Researcher: The target is a helix-turn-helix transcriptional regulator from Enterobacterales: MNTISERLKQKRMELNLTQAQLAEKAGMKQQSIQQIEAGSTQRPRFLFELAAALQCDPLWLLYGKKRGSRAA

The starting antibody Fv, with its heavy chain (HC) and light chain (LC) each numbered sequentially, is: VH: QVQLVQSGAEVKKPGASVKVSCKASGYDFFDGVIHWVRQAPGQGLEWMGYIMPGDGTTKYAPRLQDRVTMTRDTSTSTVYMELSSLRSEDTAVYYCARNYGRGPDYWGQGTTVTVSS VL: DVVMTQSPLSLPVTLGQPASISCKSSQSFNPNYIIYIINWFQQRPGQSPRRLIYWASNRDSGVPDRFSGSGSGTDFTLKISRVEAEDVGVYYCMQSTDEPTTFGQGTRLEIK

This is the structural model for those sequences.
């Protein structure tokens, strides 16, 4: 099962965004993006903004396969 | 309460530079992004660029990138926009605006810059 | 750069009647986008812009429910269900889905 770090990095790379570009879109410090990708499991303060910038569901970003609607 | 307070009006000659300040309060200055947007008389809004106050990262509009510089002073929670080699076409109201992750939500009051010979 | 084209540029409206403003992008965004980073702003005469709508359809806090936003793909719309005198001003769309951020030209709303 993948982590929030892996889900965030995957979505960012799919959108061809740098960490700085993602941070700008989400209104976050770039350092906060770096910390999540480096393995921090803390809840992001800007979860909805981050999920919007990543074009994904915020609950999926935070927890992974919370909803079974995603076929894998 | 979130506020962005800008410096006062400026009158400049062509070829000079102008530096406009935008002091932020009521939120964590290190979060969010400050955009600069200008509006020539009777015209629409033109995006100039942004600065991320947390680390100083900037991005400038391609049309202005040779003449615009944005900086911040973290000790005073202030961002600056400097536009050099001024032309009459640079006459405008200059706004700073905070993007807190959903687009620009709070705007400064605007700074009128008049470039005349 | 993505060009955002607004229509109409001038919109005279009778008080109490609906108004609709279109904003169209010059480029298609990714068809799998679930969130468009499209904002709508109101600028009353002599004032700074005020955000009305974020993410194409979400009304900002304190914005009357007569304002609504919609759209997907390249076509976005701001609607005012019943125009009031205080709605006079210029309305701008803005996109940040693609860099750089760009604004539409503005639509001047006036009361007939």
């Amino acid at each position: 099962m993948n982590t929030i770090s892996e889900r965030l990095k995957q979505k960012r790379m799919e959108l061809n965004l740098t960490q700085a570009q993602l941070a700008e879109k989400a209104g976050m410090k770039q350092q906060s993006i770096q910390q999540i990708e480096a393995g921090s499991t803390q809840r992001p303060r800007f979860l909805f903004e981050l999920a919007a910038a990543l074009q994904c569901d915020p609950l999926w970003l935070l927890y992974g396969k919370k909803r079974g609607s995603r076929a894998a | 309460q979130v506020q962005l307070v800008q410096s006062g009006a400026e009158v400049k000659k062509p070829g000079a530079s102008v530096k406009v300040s935008c002091k932020a309060s009521g939120y964590d200055f290190f979060d969010g992004v400050i955009h600069w947007v200008r509006q020539a008389p009777g015209q629409g809004l033109e995006w100039m660029g942004y600065i991320m106050p947390g680390d100083g990262t900037t991005k400038y509009a391609p049309r202005l990138q040779d003449r615009v510089t944005m900086t911040r002073d973290t000790s005073t929670s202030t961002v600056y926009m400097e536009l050099s080699s001024l032309r009459s076409e640079d006459t405008a109201v200059y706004y700073c605006a905070r993007n807190y992750g959903r687009g620009p939500d709070y705007w400064g009051q605007g700074t009128t810059v008049t470039v005349s010979s | 750069d993505v060009v955002m084209t607004q229509s109409p540029l001038s919109l005279p409206v009778t008080l109490g009647q609906p108004a609709s403003i279109s904003c169209k992008s010059s480029q298609s965004f990714n068809p799998n986008y679930i969130i468009y980073i499209i904002n709508w702003f109101q600028q009353r005469p002599g004032q700074s812009p005020r955000r009305l709508i974020y993410w194409a359809s979400n009304r900002d806090s304190g914005v009357p429910d007569r304002f609504s936003g919609s759209g997907s793909g390249t076509d976005f719309t701001l609607k005012i269900s019943r125009v009031e005198a205080e709605d006079v001003g210029v309305y701008y769309c803005m996109q940040s889905t693609d860099e750089p951020t760009t604004f539409g030209q503005g639509t001047r709303l006036e009361i007939k």

Modeller: All structures and binding outcomes here are computed predictions, and none comes from an assay.

Researcher: The first mutant has HC Y to Q at position 100, with LC I to V at 37, S to G at 96 and E to R at 99. Does that impair binding?

Modeller: Yes, predicted binding is severely impaired, so the start remains the running best. Originally, HC Y100 rests against target F46, LC I37 grazes target K25, LC S96 makes a backbone hydrogen bond to that lysine, and LC E99 hydrogen-bonds to target Q21. The mutant has no reliable placement, and no single edit can be blamed.

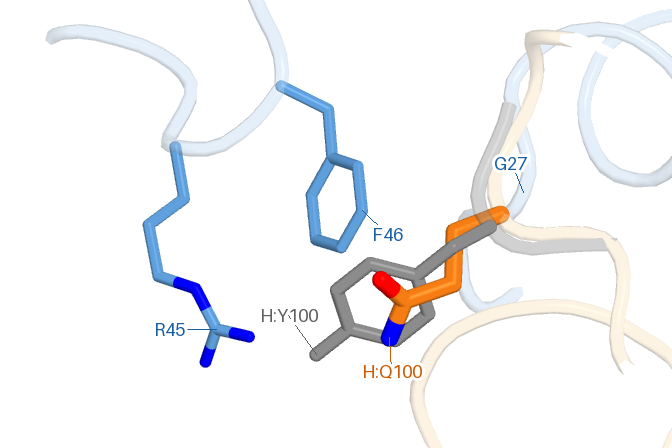
HC Y to Q at position 100, overlaid on the earlier pose near target G27, R45 and F46, with the old side chain gray, the new one orange and target residues blue. These views use one predicted model apiece and draw its polar contacts as dashes; some don't hold up in repeat predictions, and the text doesn't count them.

Researcher: How does HC M to L at position 52 affect affinity?

Modeller: There is no discernible effect on predicted affinity, and methionine stays. It lies against target A23 and E24, whereas leucine meets target A20 and E24, and HC N99 gains a hydrogen bond to E24. These similarly sized hydrophobic side chains seem to cover the helix about equally well.

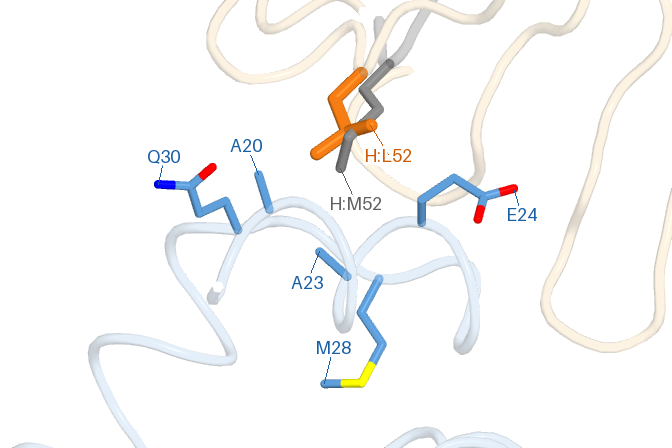
HC M to L at position 52, beside target A20, A23 and E24.

Researcher: Would LC I to F at position 37 hurt how the antibody sticks?

Modeller: No, it is predicted to help a great deal, and this mutant becomes the running best. Isoleucine, in the first LC binding loop, only brushes target K25. Phenylalanine presses against target K25, A52 and A53. Its larger ring probably fills space beside the two small alanines and buries their nonpolar surface.

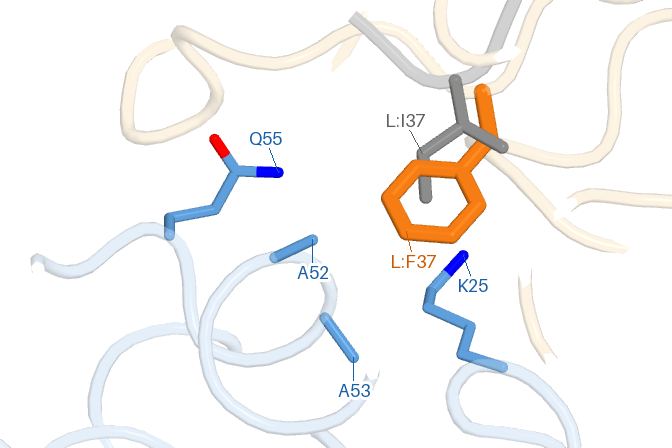
LC I to F at position 37, with target K25, A52 and A53.

Researcher: So if I introduce HC F to T at position 30, does binding go down?

Modeller: No, predicted binding goes up, and the edit is carried forward. Phenylalanine in this first HC loop leans on target K29, which threonine hardly reaches. In the mutant, however, HC D28 and D31 both form salt bridges to K29, so removing the ring may give them better access. Farther away, LC I34 gains packing against target Q55, while LC E99 loses its hold on target Q21.

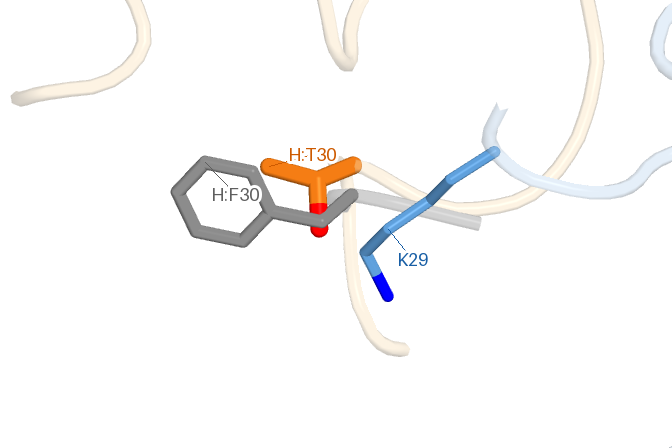
HC F to T at position 30, next to target K29.

Researcher: Does HC G to E at position 101 impair binding?

Modeller: Yes, modelled binding is badly impaired, so glycine stays. It sits in the third HC loop, skimming target K25, A26, G27 and E49. No dependable complex emerges with glutamate, which would plausibly crowd this spot and repel E49.

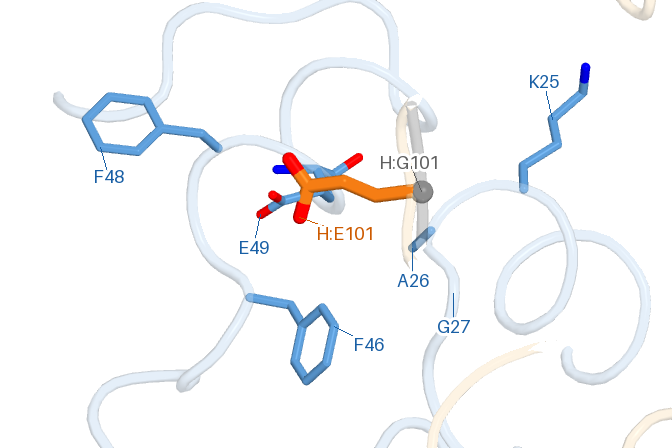
HC G to E at position 101, overlaid on the earlier pose near target K25, A26, G27 and E49.

Researcher: Evaluate HC R to D at position 102 for its effect on affinity.

Modeller: Predicted affinity decreases sharply, and the edit is dropped. Arginine lies along target E49 and forms a salt bridge with it. The mutant's binding position is uncertain, but a short acid facing a glutamate would be expected to turn attraction into repulsion.

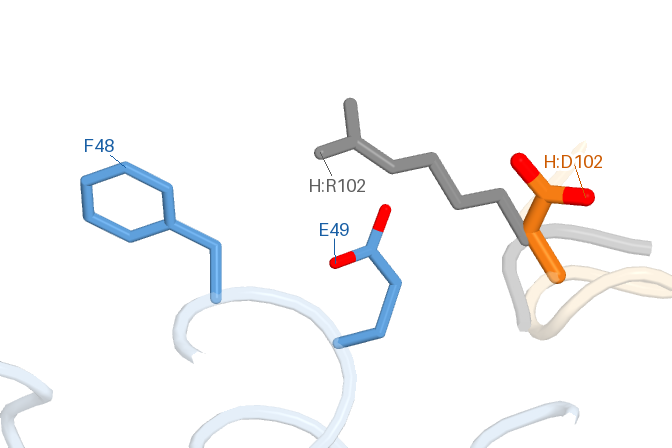
HC R to D at position 102, with target F48 and E49.

Researcher: Would HC Y to N at position 100 hurt binding?

Modeller: Yes, it's predicted to hurt, so tyrosine is kept. Its contact with target F46 gives way to glancing contacts with target A26, G27 and E49. HC D31 also loses its salt bridge to target K29, though HC N99 gains a hydrogen bond to the backbone of target E24. Asparagine is probably too short to cover F46.

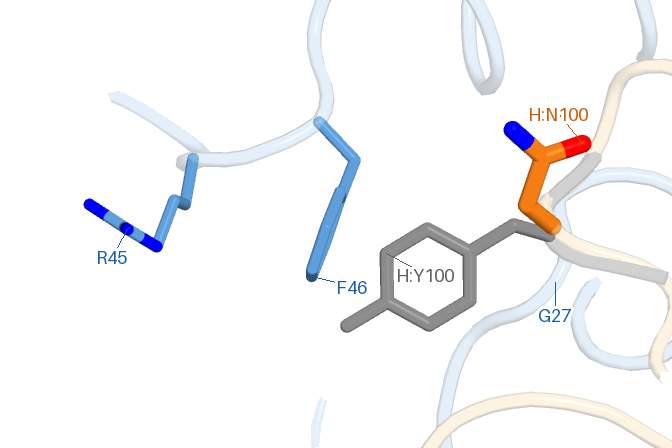
HC Y to N at position 100, near target G27, R45 and F46.

Researcher: If I combine HC Y to R at position 50 and D to L at 55 with LC I to Q at 35 and F to M at 37, does binding go down?

Modeller: Yes, predicted binding drops steeply, leaving the running best unchanged. Beforehand, HC Y50 sits against target E24 and HC D55 grazes target Q30. LC I35 and F37 cover target A52, with F37 also on A53 and I35 making a backbone hydrogen bond to target Q55. Disturbing that nonpolar cover may be costly, but with four edits and no trustworthy structure, the cause stays open.

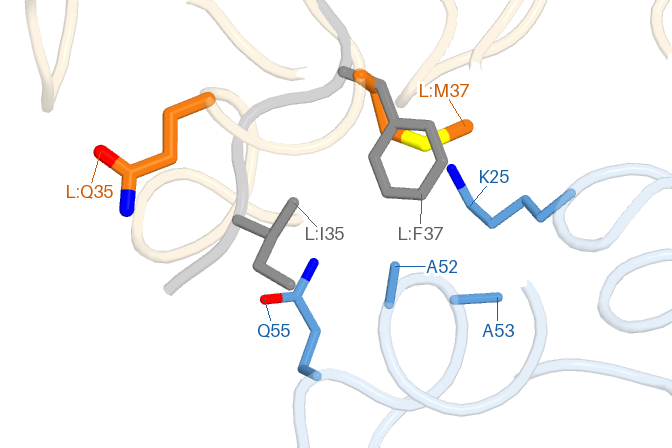
LC F to M at position 37 and I to Q at 35, overlaid on the earlier pose near target A52, A53 and Q55.

Researcher: Does HC Y to R at position 100 impair binding?

Modeller: No, predicted binding is left intact, though the running best keeps tyrosine. Arginine also lies against target F46, suggesting that a long side chain with a flat end can stand in for the ring. It brings positive charge near target R45, while HC T30 gains a hydrogen bond to target K29, and these effects may offset each other.

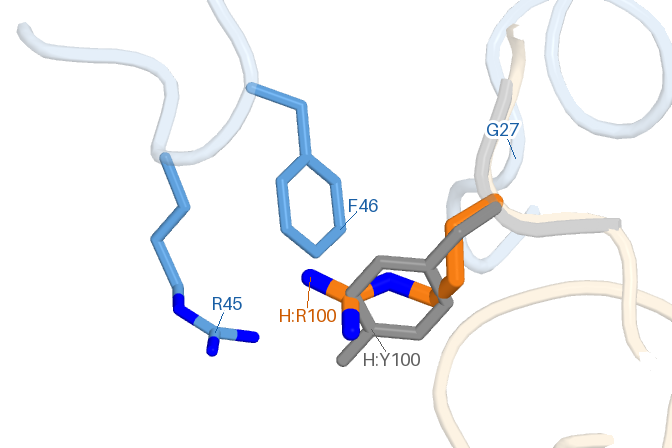
HC Y to R at position 100, with target G27, R45 and F46.

Researcher: What happens to affinity with HC D to N at position 31 and Y to R at 50, plus LC I to L at 34 and T to Q at 97?

Modeller: Computed affinity increases, and all four edits enter the running best. HC R50 keeps the packing against target E24 and adds a salt bridge to it. LC L34 retains its packing and backbone hydrogen bond with target Q55 and also reaches target C56. LC Q97 preserves the backbone bond to target K25.

HC N31 stays on target F46 but gives up salt bridges to target K29 and R45. Elsewhere, HC T30 gains a hydrogen bond to K29, and HC M52 leaves target A23. The new charge pair and wider packing may outweigh the losses, but no edit can be credited alone.

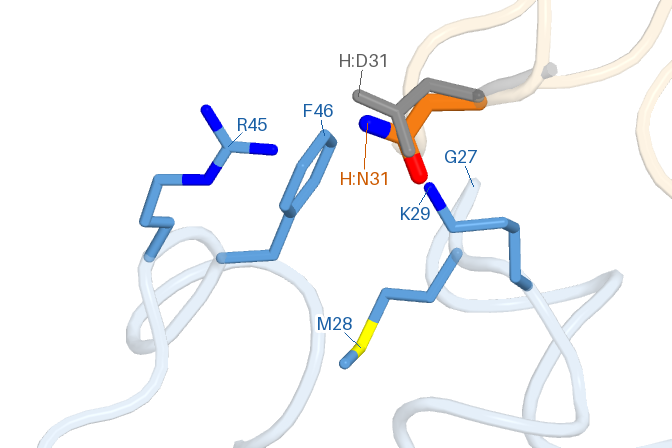
HC D to N at position 31, among target K29, R45 and F46.

Researcher: Would HC N to D at position 31 and Y to I at 100, with LC L to A at 34 and I to P at 35, hurt binding?

Modeller: Yes, they're predicted to hurt greatly, and none is kept. HC D31 recovers both salt bridges, but HC I100 only brushes target F46. LC A34 loses steady contact with the target. LC P35 still meets target A52 but loses the backbone bond to target Q55, as might follow from proline's rigid, NH-free backbone. HC V33, LC F37 and LC S96 also lose contacts, with target E24, A53 and K25 respectively, suggesting that the combination loosens the interface widely.

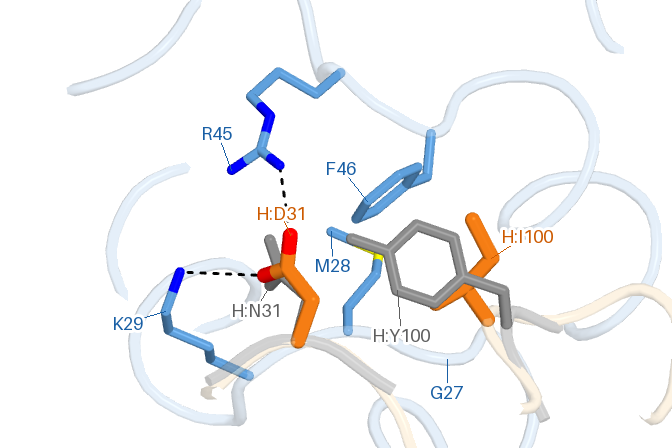
HC N to D at position 31 and Y to I at 100, near target K29, R45 and F46.

Researcher: And if I introduce HC M to F at position 52 and D to L at 105, with LC I to E at 35 and Q to F at 97, does binding go down?

Modeller: Yes, it drops heavily in the prediction, so the running best stands. Before the edits, HC M52 touches target E24, HC D105 has no steady partner on the target, LC I35 engages target A52 and Q55, and LC Q97 bonds to target K25. Placing a charge against A52 could be unfavorable, but the mutant cannot be placed with confidence and the edits cannot be separated.

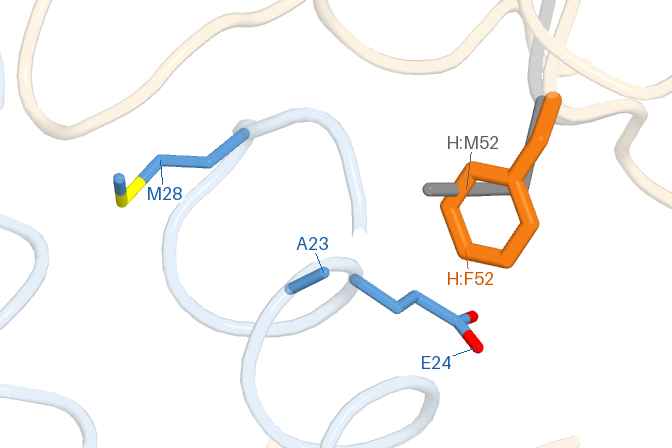
HC M to F at position 52, overlaid on the earlier pose near target A23, E24 and M28.

Researcher: Does HC M to N at position 52 impair binding?

Modeller: Yes, predicted binding is impaired, and methionine remains. Its packing against target E24 dwindles to a light touch, although HC N31 gains a hydrogen bond to target K29. Since leucine is tolerated in an earlier mutant, this second-loop position seems to favor moderate hydrophobic bulk.

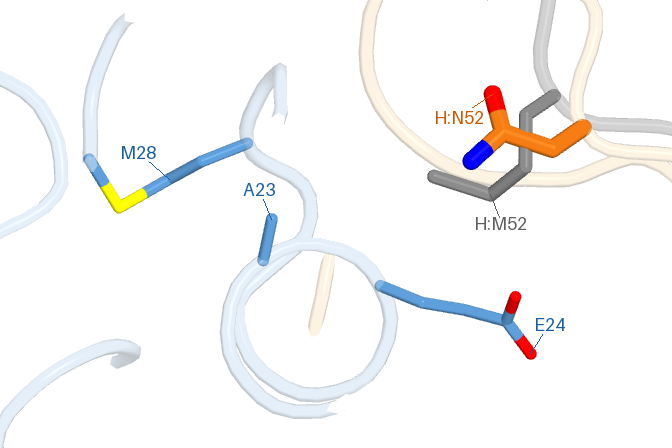
HC M to N at position 52, beside target A23, E24 and M28.

Researcher: Evaluate the effect of HC R to G at position 102 on affinity.

Modeller: Expected affinity decreases greatly, so arginine stays. Glycine has no side chain to pack or pair with target E49, and no reliable arrangement emerges. Both glycine and aspartate fare badly, which suggests that losing arginine is costly even without added repulsion.

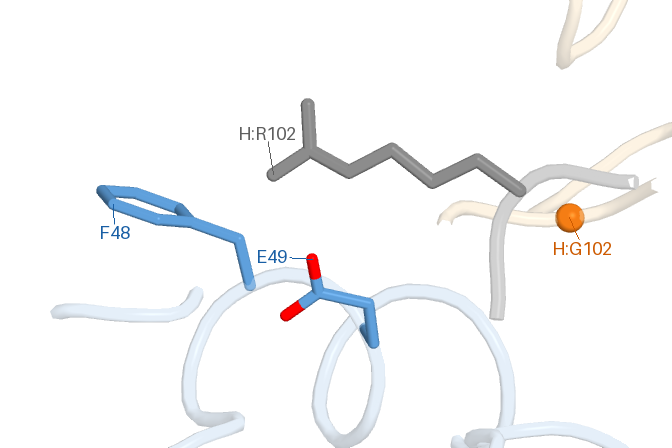
HC R to G at position 102, overlaid on the earlier pose near target F48 and E49.

Researcher: Would LC E to D at position 99 hurt how it sticks?

Modeller: Yes, it's predicted to hurt, and glutamate is retained. Either acid in this third LC loop puts negative charge near target E24, and the only contact gained is between HC M52 and target A23. The contacts don't explain the decline.

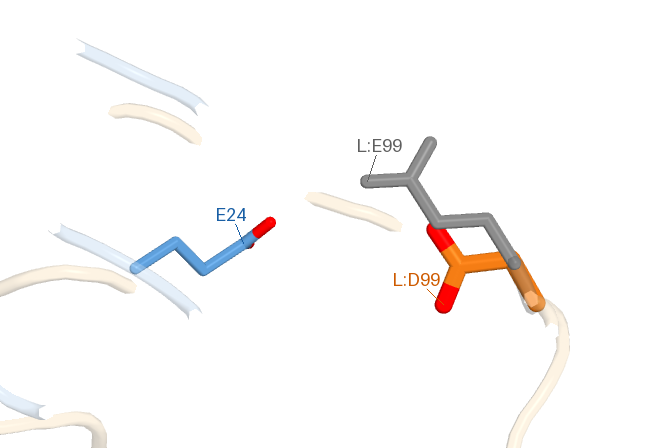
LC E to D at position 99, next to target E24.

Researcher: So if I introduce LC L to A at position 34 alone, does binding go down?

Modeller: Yes, modelled binding drops a long way, so leucine stays. Alanine loses the packing against target Q55 and C56 and the backbone hydrogen bond to Q55. The backbone bonds from LC I35 to target Q55 and LC S96 to target K25 go too. A larger side chain, whether leucine or isoleucine, probably anchors the loop where those bonds can form.

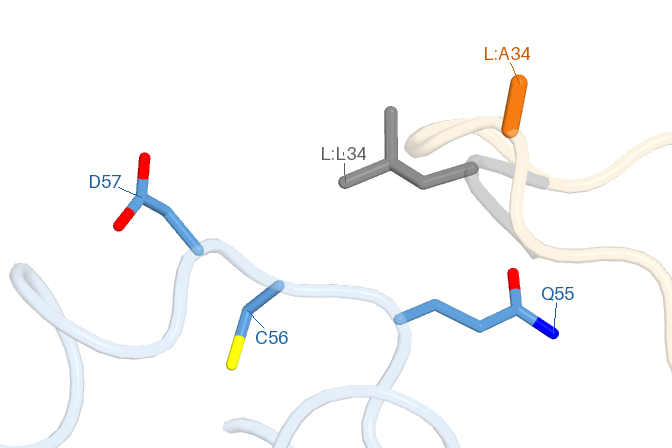
LC L to A at position 34, with target Q55, C56 and D57.

Researcher: Does LC F to P at position 37 impair binding?

Modeller: Yes, predicted binding is severely impaired, and the edit is set aside. Phenylalanine covers target A52 and A53, whereas the mutant has no convincing bound structure. Proline probably falls short of that patch and may also distort the loop.

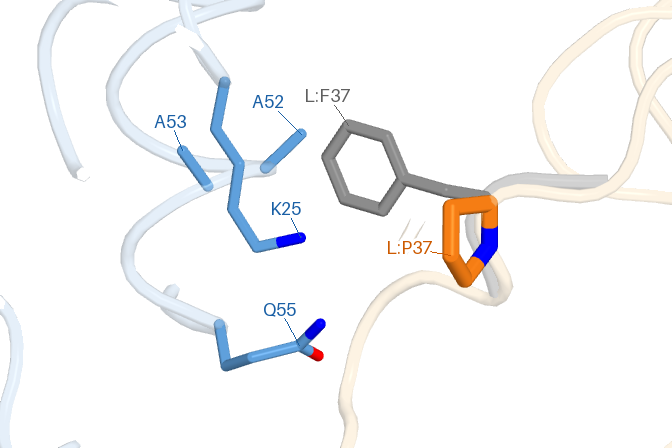
LC F to P at position 37, overlaid on the earlier pose near target K25, A52 and A53.

Researcher: What does LC F to G at position 37 do to affinity?

Modeller: Computed affinity decreases sharply, so phenylalanine is kept. The mutant's placement is again uncertain, but glycine offers nothing to cover target A52 and A53. That fits the inference that this site rewards a large nonpolar side chain.

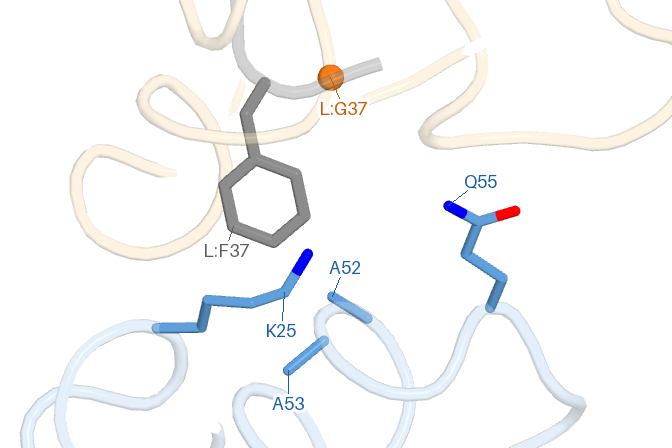
LC F to G at position 37, with target K25, A52 and A53.

Researcher: Which design is best overall?

Modeller: It carries HC F to T at position 30, D to N at 31 and Y to R at 50, with LC I to L at 34, I to F at 37 and T to Q at 97. Its predicted binding is far better than the start's, and its interface is modelled with confidence.

Its sequence is: VH: QVQLVQSGAEVKKPGASVKVSCKASGYDFTNGVIHWVRQAPGQGLEWMGRIMPGDGTTKYAPRLQDRVTMTRDTSTSTVYMELSSLRSEDTAVYYCARNYGRGPDYWGQGTTVTVSS VL: DVVMTQSPLSLPVTLGQPASISCKSSQSFNPNYLIYFINWFQQRPGQSPRRLIYWASNRDSGVPDRFSGSGSGTDFTLKISRVEAEDVGVYYCMQSQDEPTTFGQGTRLEIK

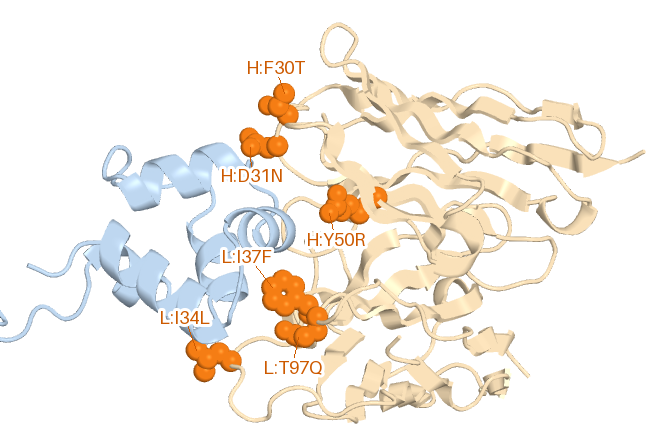
The whole final complex, with the target pale blue, the binder pale orange and side chains that differ from the start as orange spheres.

Researcher: What does this target want from a binder?

Modeller: The predictions favor hydrophobic cover from the first LC loop: phenylalanine at 37 over target A52 and A53, and leucine or isoleucine at 34, apparently supporting backbone bonds to target Q55. LC I35 shares this patch, though it is changed only alongside other edits.

On the HC, they favor arginine at 102 against target E49, glycine at 101, a long side chain such as tyrosine or arginine at 100 to reach target F46, and methionine or leucine at 52 beside target E24. Threonine is preferred to phenylalanine at HC 30, near target K29. Arginine at HC 50 complements target E24, but its individual benefit is unproven.

They argue against acids at HC 101 or 102, glycine at HC 102, short polar asparagine at HC 52 or 100, shortening the acid at LC 99, and small side chains at LC 34 or 37.